# Tuning a nanobody against an ABM domain-containing protein

The target is an ABM domain-containing protein: MKFVQIIDFETERLDEMEQLLEGARQRMEGQEGGPTHRILLKDRDTPGRYLAVIEFESFEEAMRNNERPETSQMAEQLGALCTRAPRFVNCDLVDSRELK

The starting nanobody, numbered sequentially along its chain: QVQLVESGGGVVQPGRSLRLSCAASGFRLRVSDIGWYRQAPGKQRELVASINADDGRTNYADSVKGRFTISRDNSKNTMYLQMNSLKPEDTAVYYCAKERLFSIAGKLYWGQGTQVTVSS

This is the structural model for those sequences.
Amino acid sequence: MKFVQIIDFETERLDEMEQLLEGARQRMEGQEGGPTHRILLKDRDTPGRYLAVIEFESFEEAMRNNERPETSQMAEQLGALCTRAPRFVNCDLVDSRELK
Amino acid sequence: QVQLVESGGGVVQPGRSLRLSCAASGFRLRVSDIGWYRQAPGKQRELVASINADDGRTNYADSVKGRFTISRDNSKNTMYLQMNSLKPEDTAVYYCAKERLFSIAGKLYWGQGTQVTVSS
């Protein structure tokens, strides 16, 4: 069963966050494991608020990624760019379908 | 790198006070859930006091309410524990700790600890 972490955050420095994420993607290029899909959403009603939806192949793969020192370091760097404490929730993917 | 460094421990007589400091680096205290824990000899590590990142609300173990005060100075990125009316039962190694952001298993970063001994 695929695993998803949803992160609710606020920032005025999204460009800097995207640079950090791009650096991480480049470091993981050609390697196995880690996030397999990411959706970034901007809240239409709350300026500066975003939701990240990060998918992993399984809970076990997400746990393995979470234990990497570079993942923890990046998480703290991203947190430093937030205007408030980010909130997050850990989910199992129950269903995902193409409707058209 | 996330680092937490405790200081201010020592040996004091009952009824006296100590102020512990936790110098943080590699993250911002303002956006992190942080707290103080202690471990007495032969006992499990227990939460003493914490600050919620969201609303700044403080929480205390029943055994220290009214005697200990947790605080933080965001400009110095430092957390404090003011310990008043110390008792022999407060003897322990005191640790500061921070929740890892986006943790899947609820893991914490820990400092190395500072010894507090209340002897009479």

Every structure and outcome here is computed, and none is measured in an experiment.

1. Problem: Is the F102W variant predicted to bind better or worse than the starting design, our first reference? Solution: Worse; predicted binding drops. In the binder's CDR3 loop, Phe102 rests against target Ile7, Ala75, Pro86 and Phe88, and its backbone hydrogen-bonds to target Gln5. The tryptophan variant cannot be placed reliably on the target. Its larger ring may not fit this nonpolar patch.

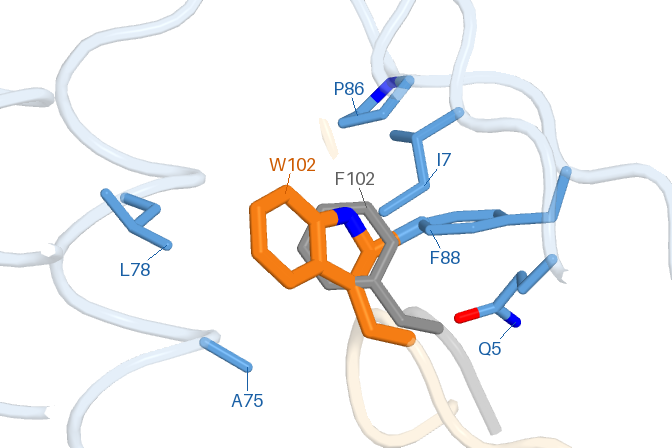
F102W, with the old side chain in gray, the new one in orange, and target residues including Ile7, Pro86 and Phe88 in blue. These views use one predicted model apiece and draw its polar contacts as dashes; the text follows the consensus of the predictions, so the two can differ.

2. Problem: Imagine a binder that differs from the reference only by S103F. How does its predicted affinity compare? Solution: It is far lower. Ser103 in CDR3 makes a backbone hydrogen bond to target Asn90. Phenylalanine has the same backbone groups, so the likelier trouble is a bulky ring where the loop runs close to the target, though the variant's binding geometry is uncertain.

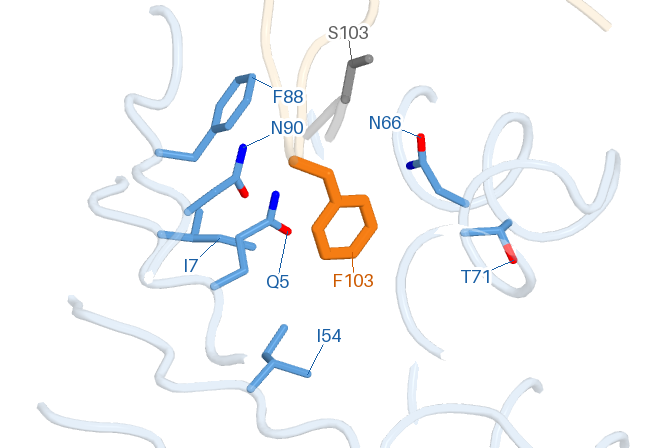
S103F, laid onto the earlier design's pose, with target Gln5, Asn66, Phe88 and Asn90.

3. Problem: Does S103I make the modelled association less stable? Solution: Yes, much less stable. No dependable arrangement emerges to show whether the binder's backbone bond to target Asn90 survives. Isoleucine is smaller than phenylalanine, but it branches beside the backbone and also lacks serine's hydroxyl, which suggests a preference for something small or polar.

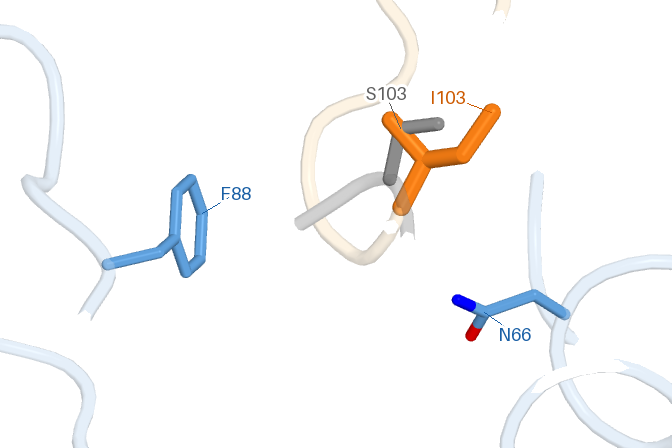
S103I with target Asn66 and Phe88.

4. Problem: What is the verdict on L101G: a help, a hindrance or neither? Solution: A large hindrance to predicted binding. Leu101 in CDR3 lies against Ala75 and Glu76 on a target helix and Pro86 on a target loop. Glycine removes the side chain spanning them and adds flexibility, either of which could explain why the variant has no well-defined placement.

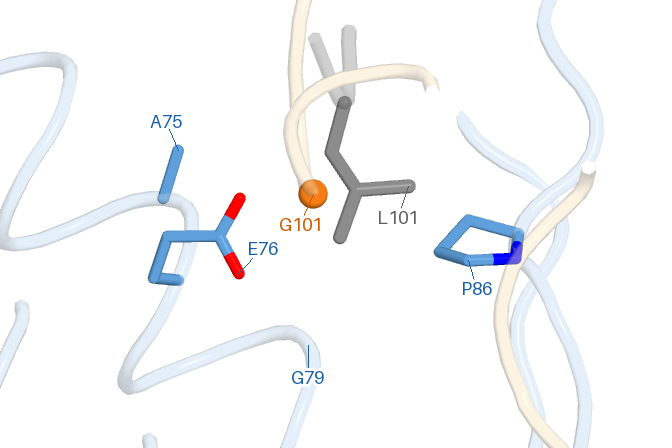
L101G with target Ala75, Glu76, Gly79 and Pro86.

5. Problem: Should we expect the A53L variant to bind better or worse than the reference? Solution: Worse; computed binding falls. Ala53 in CDR2 only grazes target Ala85, and the leucine variant's contacts are uncertain. A light contact need not mean there is room to grow: leucine may crowd the target loop or disturb CDR2 itself.

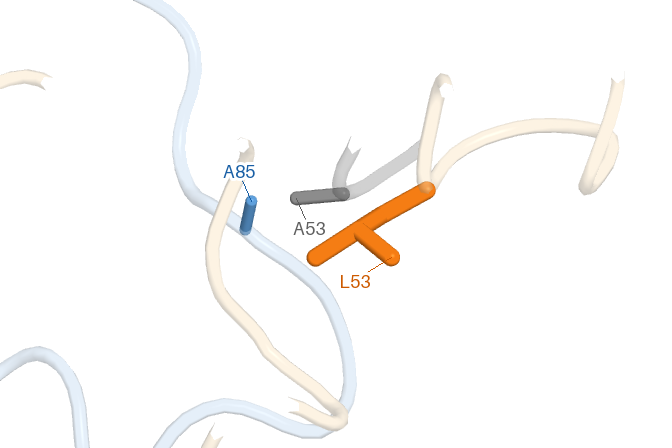
A53L with target Ala85.

6. Problem: If L101V is the only swap, how does affinity compare? Solution: Predicted affinity is lower than the reference's. Valine is still hydrophobic, but it may be too short to reach across target Ala75, Glu76 and Pro86 as leucine does. The modelled complex is too uncertain to confirm this, although a milder penalty than glycine's fits the idea.

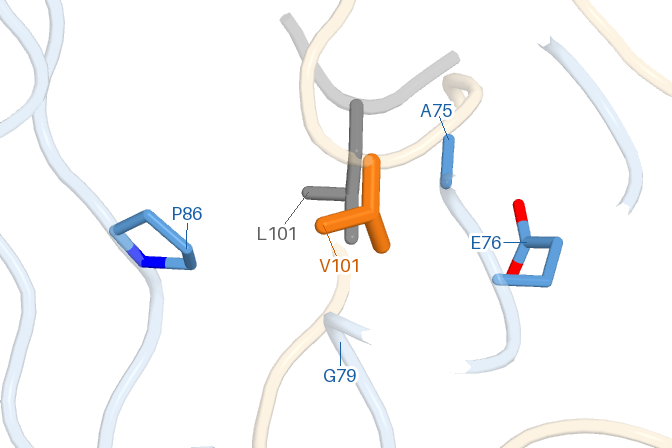
L101V with target Ala75, Glu76, Gly79 and Pro86.

7. Problem: Do R100P and S103A together make the association less stable? Solution: Yes, predicted stability falls sharply. In the reference's CDR3, Arg100 brushes target Ser72, Glu76 and Phe88, while Ser103 bonds through its backbone to target Asn90. The variant has no trustworthy bound structure. Proline could distort the loop, but this pair cannot tell us how much each swap costs.

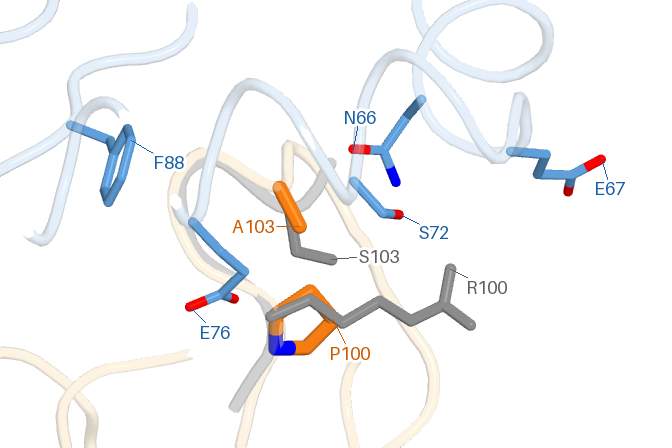
R100P and S103A with target Asn66, Ser72, Glu76 and Phe88.

8. Problem: Is R30S combined with R100P a help, a hindrance or neither? Solution: A major hindrance, by the prediction. Arg30 in CDR1 hydrogen-bonds to the backbone of target Thr83, which serine may be too short to reach, and binder Arg100 makes only glancing contacts. The new contacts cannot be read reliably. Both proline variants fare very poorly, casting suspicion on R100P, but neither isolates it.

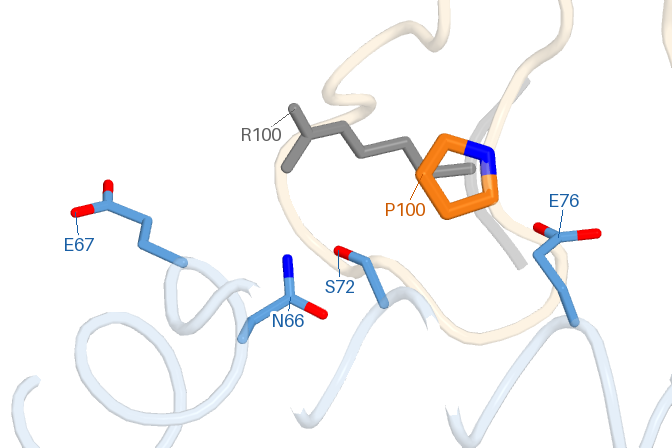
R100P with target Asn66, Glu67, Ser72 and Glu76.

9. Problem: Does the A105L variant bind better or worse in the prediction? Solution: Far worse; modelled binding drops steeply. Ala105 in CDR3 sets its methyl group against Met63 on a target helix. Leucine is usually a good partner for methionine, yet this variant finds no convincing fit. Its branched, wholly nonpolar side chain may not suit the space beside that helix.

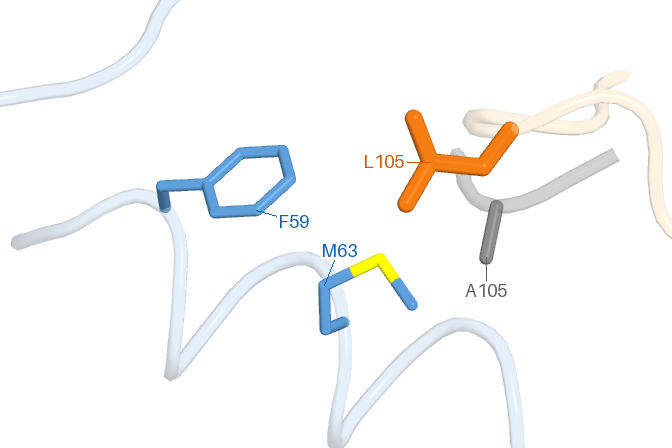
A105L with target Phe59 and Met63.

10. Problem: Picture the reference with R100V alone. How does its affinity compare? Solution: It is predicted to be lower. Binder Arg100 only skims target Ser72, Glu76 and Phe88, and the valine's position is unresolved, so the contacts do not explain the loss. Arginine may support the shape of CDR3 or complement nearby negative charge.

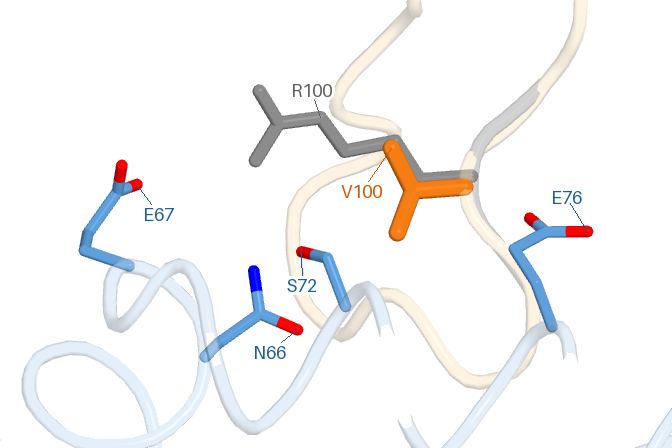
R100V with target Asn66, Glu67, Ser72 and Glu76.

11. Problem: Does A105D make the association less stable? Solution: No, the modelled association becomes more stable, and this variant becomes the reference. Binder Asp105 keeps alanine's contact with target Met63 and adds a hydrogen bond to target Asn66, while binder Ile104 gains contact with target Asn90. In exchange, the backbones of binder Phe102 and Ile104 lose their bonds to Asn66, and binder Lys107 loses its salt bridge to target Glu67. Aspartate is close to leucine in size, so its ability to accept a hydrogen bond plausibly makes the difference.

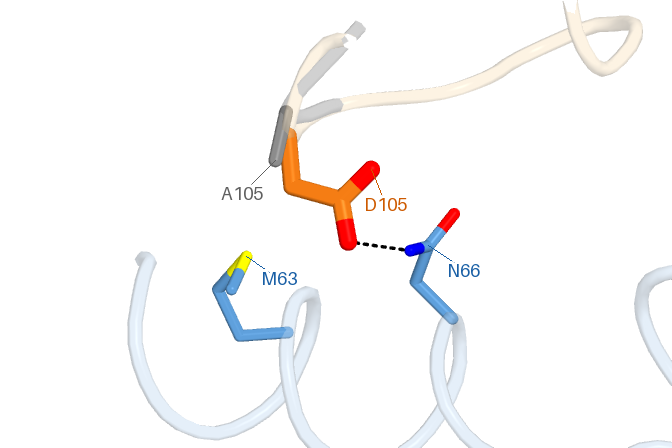
A105D with target Met63 and Asn66.

12. Problem: Does V31I help predicted binding, hinder it or do neither? Solution: Neither, really, so the reference keeps Val31. This CDR1 residue leans on target Arg84 and Ala85, and isoleucine extends the contact to target Gly79. Elsewhere, binder Arg100 gains a hydrogen bond to target Ser72, while binder Phe27 loses contact with target Glu76. The gains and losses appear to cancel.

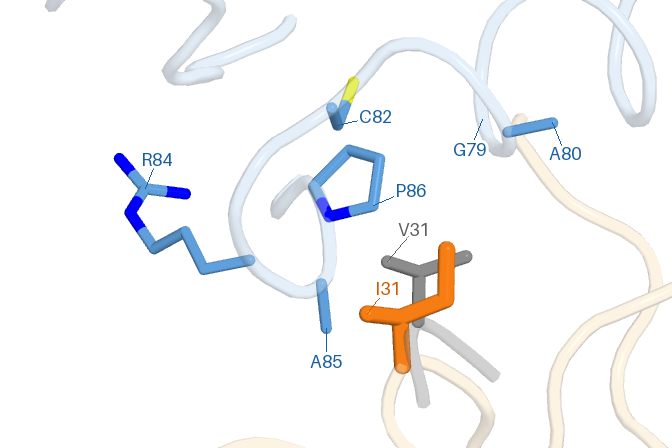
V31I with target Gly79, Arg84 and Ala85.

13. Problem: Is the I104W variant expected to bind better or worse than the reference? Solution: Far worse; predicted binding falls a long way. Ile104 in CDR3 nestles among target Phe3, Phe59, Ala62, Met63, Asn66 and Asn90, a largely hydrophobic pocket between helix and strands. Tryptophan probably overfills it, although the variant yields no reliable structure to inspect.

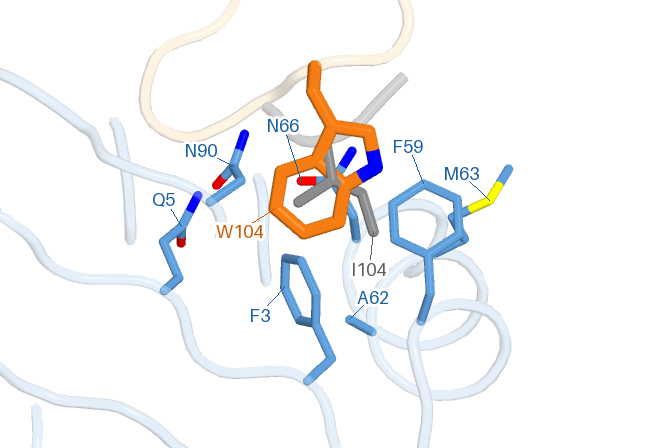
I104W with target Phe3, Phe59, Ala62, Met63 and Asn66.

14. Problem: Suppose a variant carries both F102V and I104V. How does its affinity compare? Solution: Computed affinity is far below the reference's. Binder Phe102 touches target Ile7, Ala75, Leu78, Pro86 and Phe88, and binder Ile104 occupies the pocket by target Phe3 and Phe59. With both shortened, the binder's placement becomes uncertain. Lost hydrophobic contact or valine's branching at 102 could be responsible, but the two swaps are not separated.

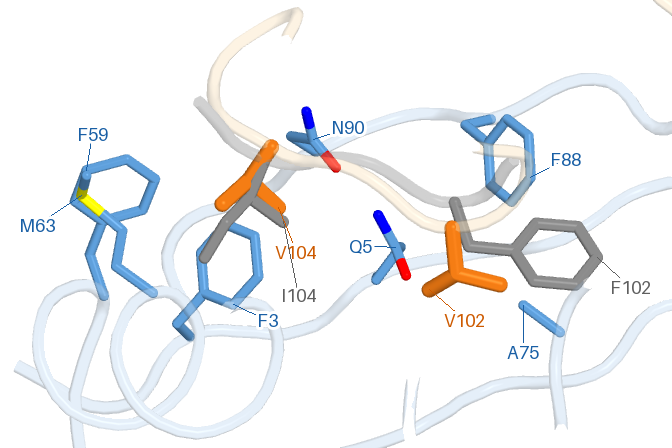
F102V and I104V with target Phe3, Phe59, Met63, Ala75 and Phe88.

15. Problem: Does R28V make the association less stable? Solution: No, predicted stability rises, and R28V joins A105D in the reference. Arg28 in CDR1 touches target Ala80 and hydrogen-bonds to its backbone. Valine keeps the contact without the bond, while binder Arg30 gains a hydrogen bond to the backbone of target Cys82. A compact nonpolar group may suit Ala80 and leave Arg30 freer to settle.

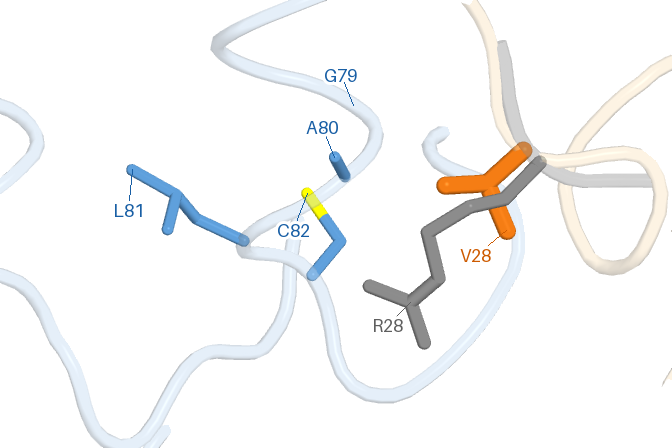
R28V with target Gly79, Ala80, Leu81 and Cys82.

16. Problem: What is the verdict on F102G with G106K: a help, a hindrance or neither? Solution: A help to predicted binding, and both CDR3 swaps enter the reference. Gly102 gives up the ring's hydrophobic contacts but keeps the backbone bond to target Gln5. Binder Leu101 now reaches target Phe88, while binder Ser103 loses its backbone bond to target Asn90. Position 106 has no lasting target contact before or after. Glycine may let the loop resettle, and lysine may alter its shape or charge, but neither can be credited alone.

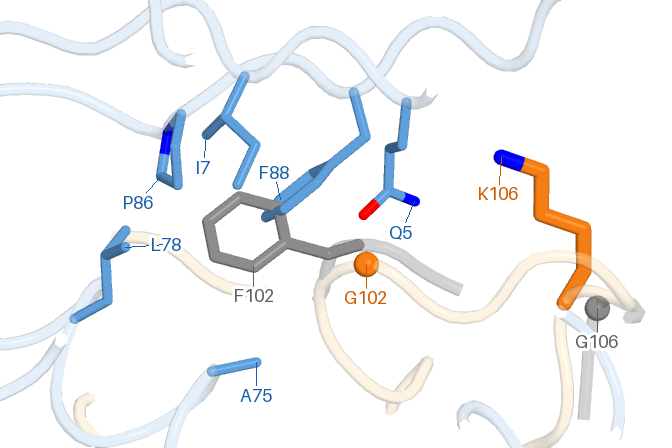
F102G and G106K with target Gln5, Ile7, Pro86 and Phe88.

17. Problem: Should the D105G variant bind better or worse than the reference? Solution: Worse; modelled binding drops. Binder Asp105 touches target Met63 and hydrogen-bonds to target Asn66, and glycine does neither. Binder Gly102 picks up a backbone bond to Asn66, which apparently does not compensate. This supports a direct role for the aspartate side chain, which stays.

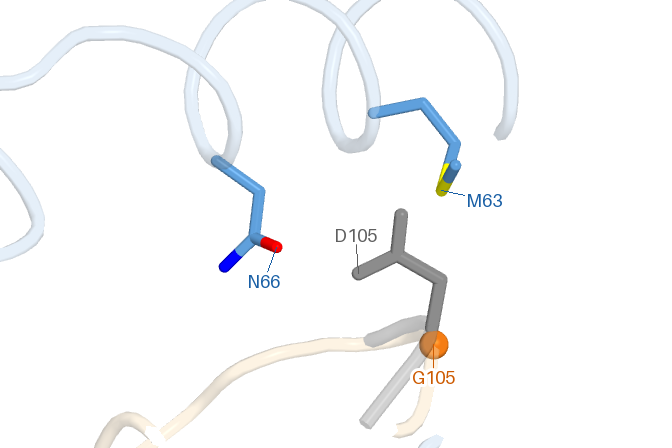
D105G with target Met63 and Asn66.

18. Problem: Imagine the reference with only S103A changed. How does its affinity compare? Solution: Predicted affinity is lower, so serine stays. Binder Ser103 makes only faint contact with target Asn66, and alanine faintly touches both Asn66 and Asn90. Next door, however, binder Ile104 loses its contact with target Asn90. The serine hydroxyl may help hold the loop in shape, which would fit the losses with phenylalanine and isoleucine too.

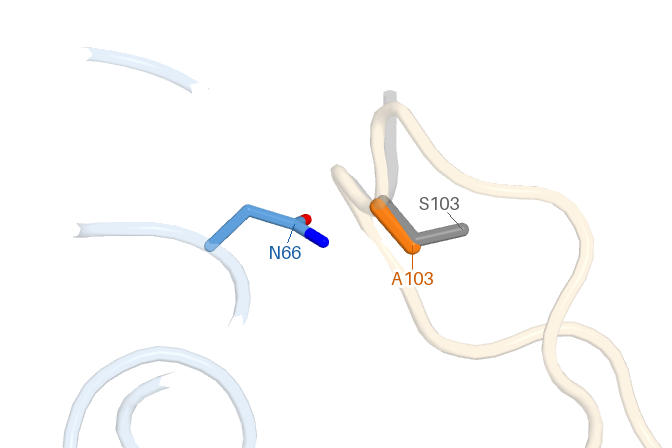
S103A with target Asn66.

The best design in the series carries R28V, F102G, A105D and G106K. Its interface is confidently modelled, and it ranks far above the start in predicted binding.

Its sequence is: QVQLVESGGGVVQPGRSLRLSCAASGFVLRVSDIGWYRQAPGKQRELVASINADDGRTNYADSVKGRFTISRDNSKNTMYLQMNSLKPEDTAVYYCAKERLGSIDKKLYWGQGTQVTVSS

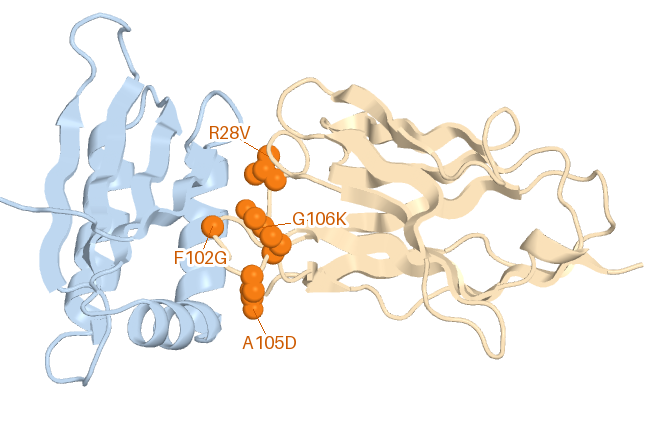
The whole final complex, with the target in pale blue, the binder in pale orange and the side chains that differ from the start as orange spheres.

The predictions favor an interface carried mainly by CDR3, with medium-sized hydrophobic side chains at 101 and 104. Binder Leu101 spans target Ala75, Glu76, Pro86 and Phe88, and binder Ile104 fills the pocket around target Phe3, Phe59 and Met63. They also favor serine at 103 and an aspartate at 105 that can hydrogen-bond to target Asn66. Position 102 bonds to target Gln5 through its backbone and can do without a side chain, at least alongside binder Lys106.

Around this core, the favored design sets a compact Val28 against target Ala80 and bonds Arg30 to the backbone of target Cys82, while valine and isoleucine serve about equally at 31. Binder Phe27 and Lys98 meet target Glu76, the latter through a salt bridge, and binder Tyr109 hydrogen-bonds to target Ser72, though no variant tests these positions.

The predictions argue against tryptophan at binder positions 102 or 104, valine at both together, nonpolar replacements for Ser103, shortening Leu101, leucine at 53, and leucine or glycine at 105. They also favor keeping Arg100, however light its contacts look.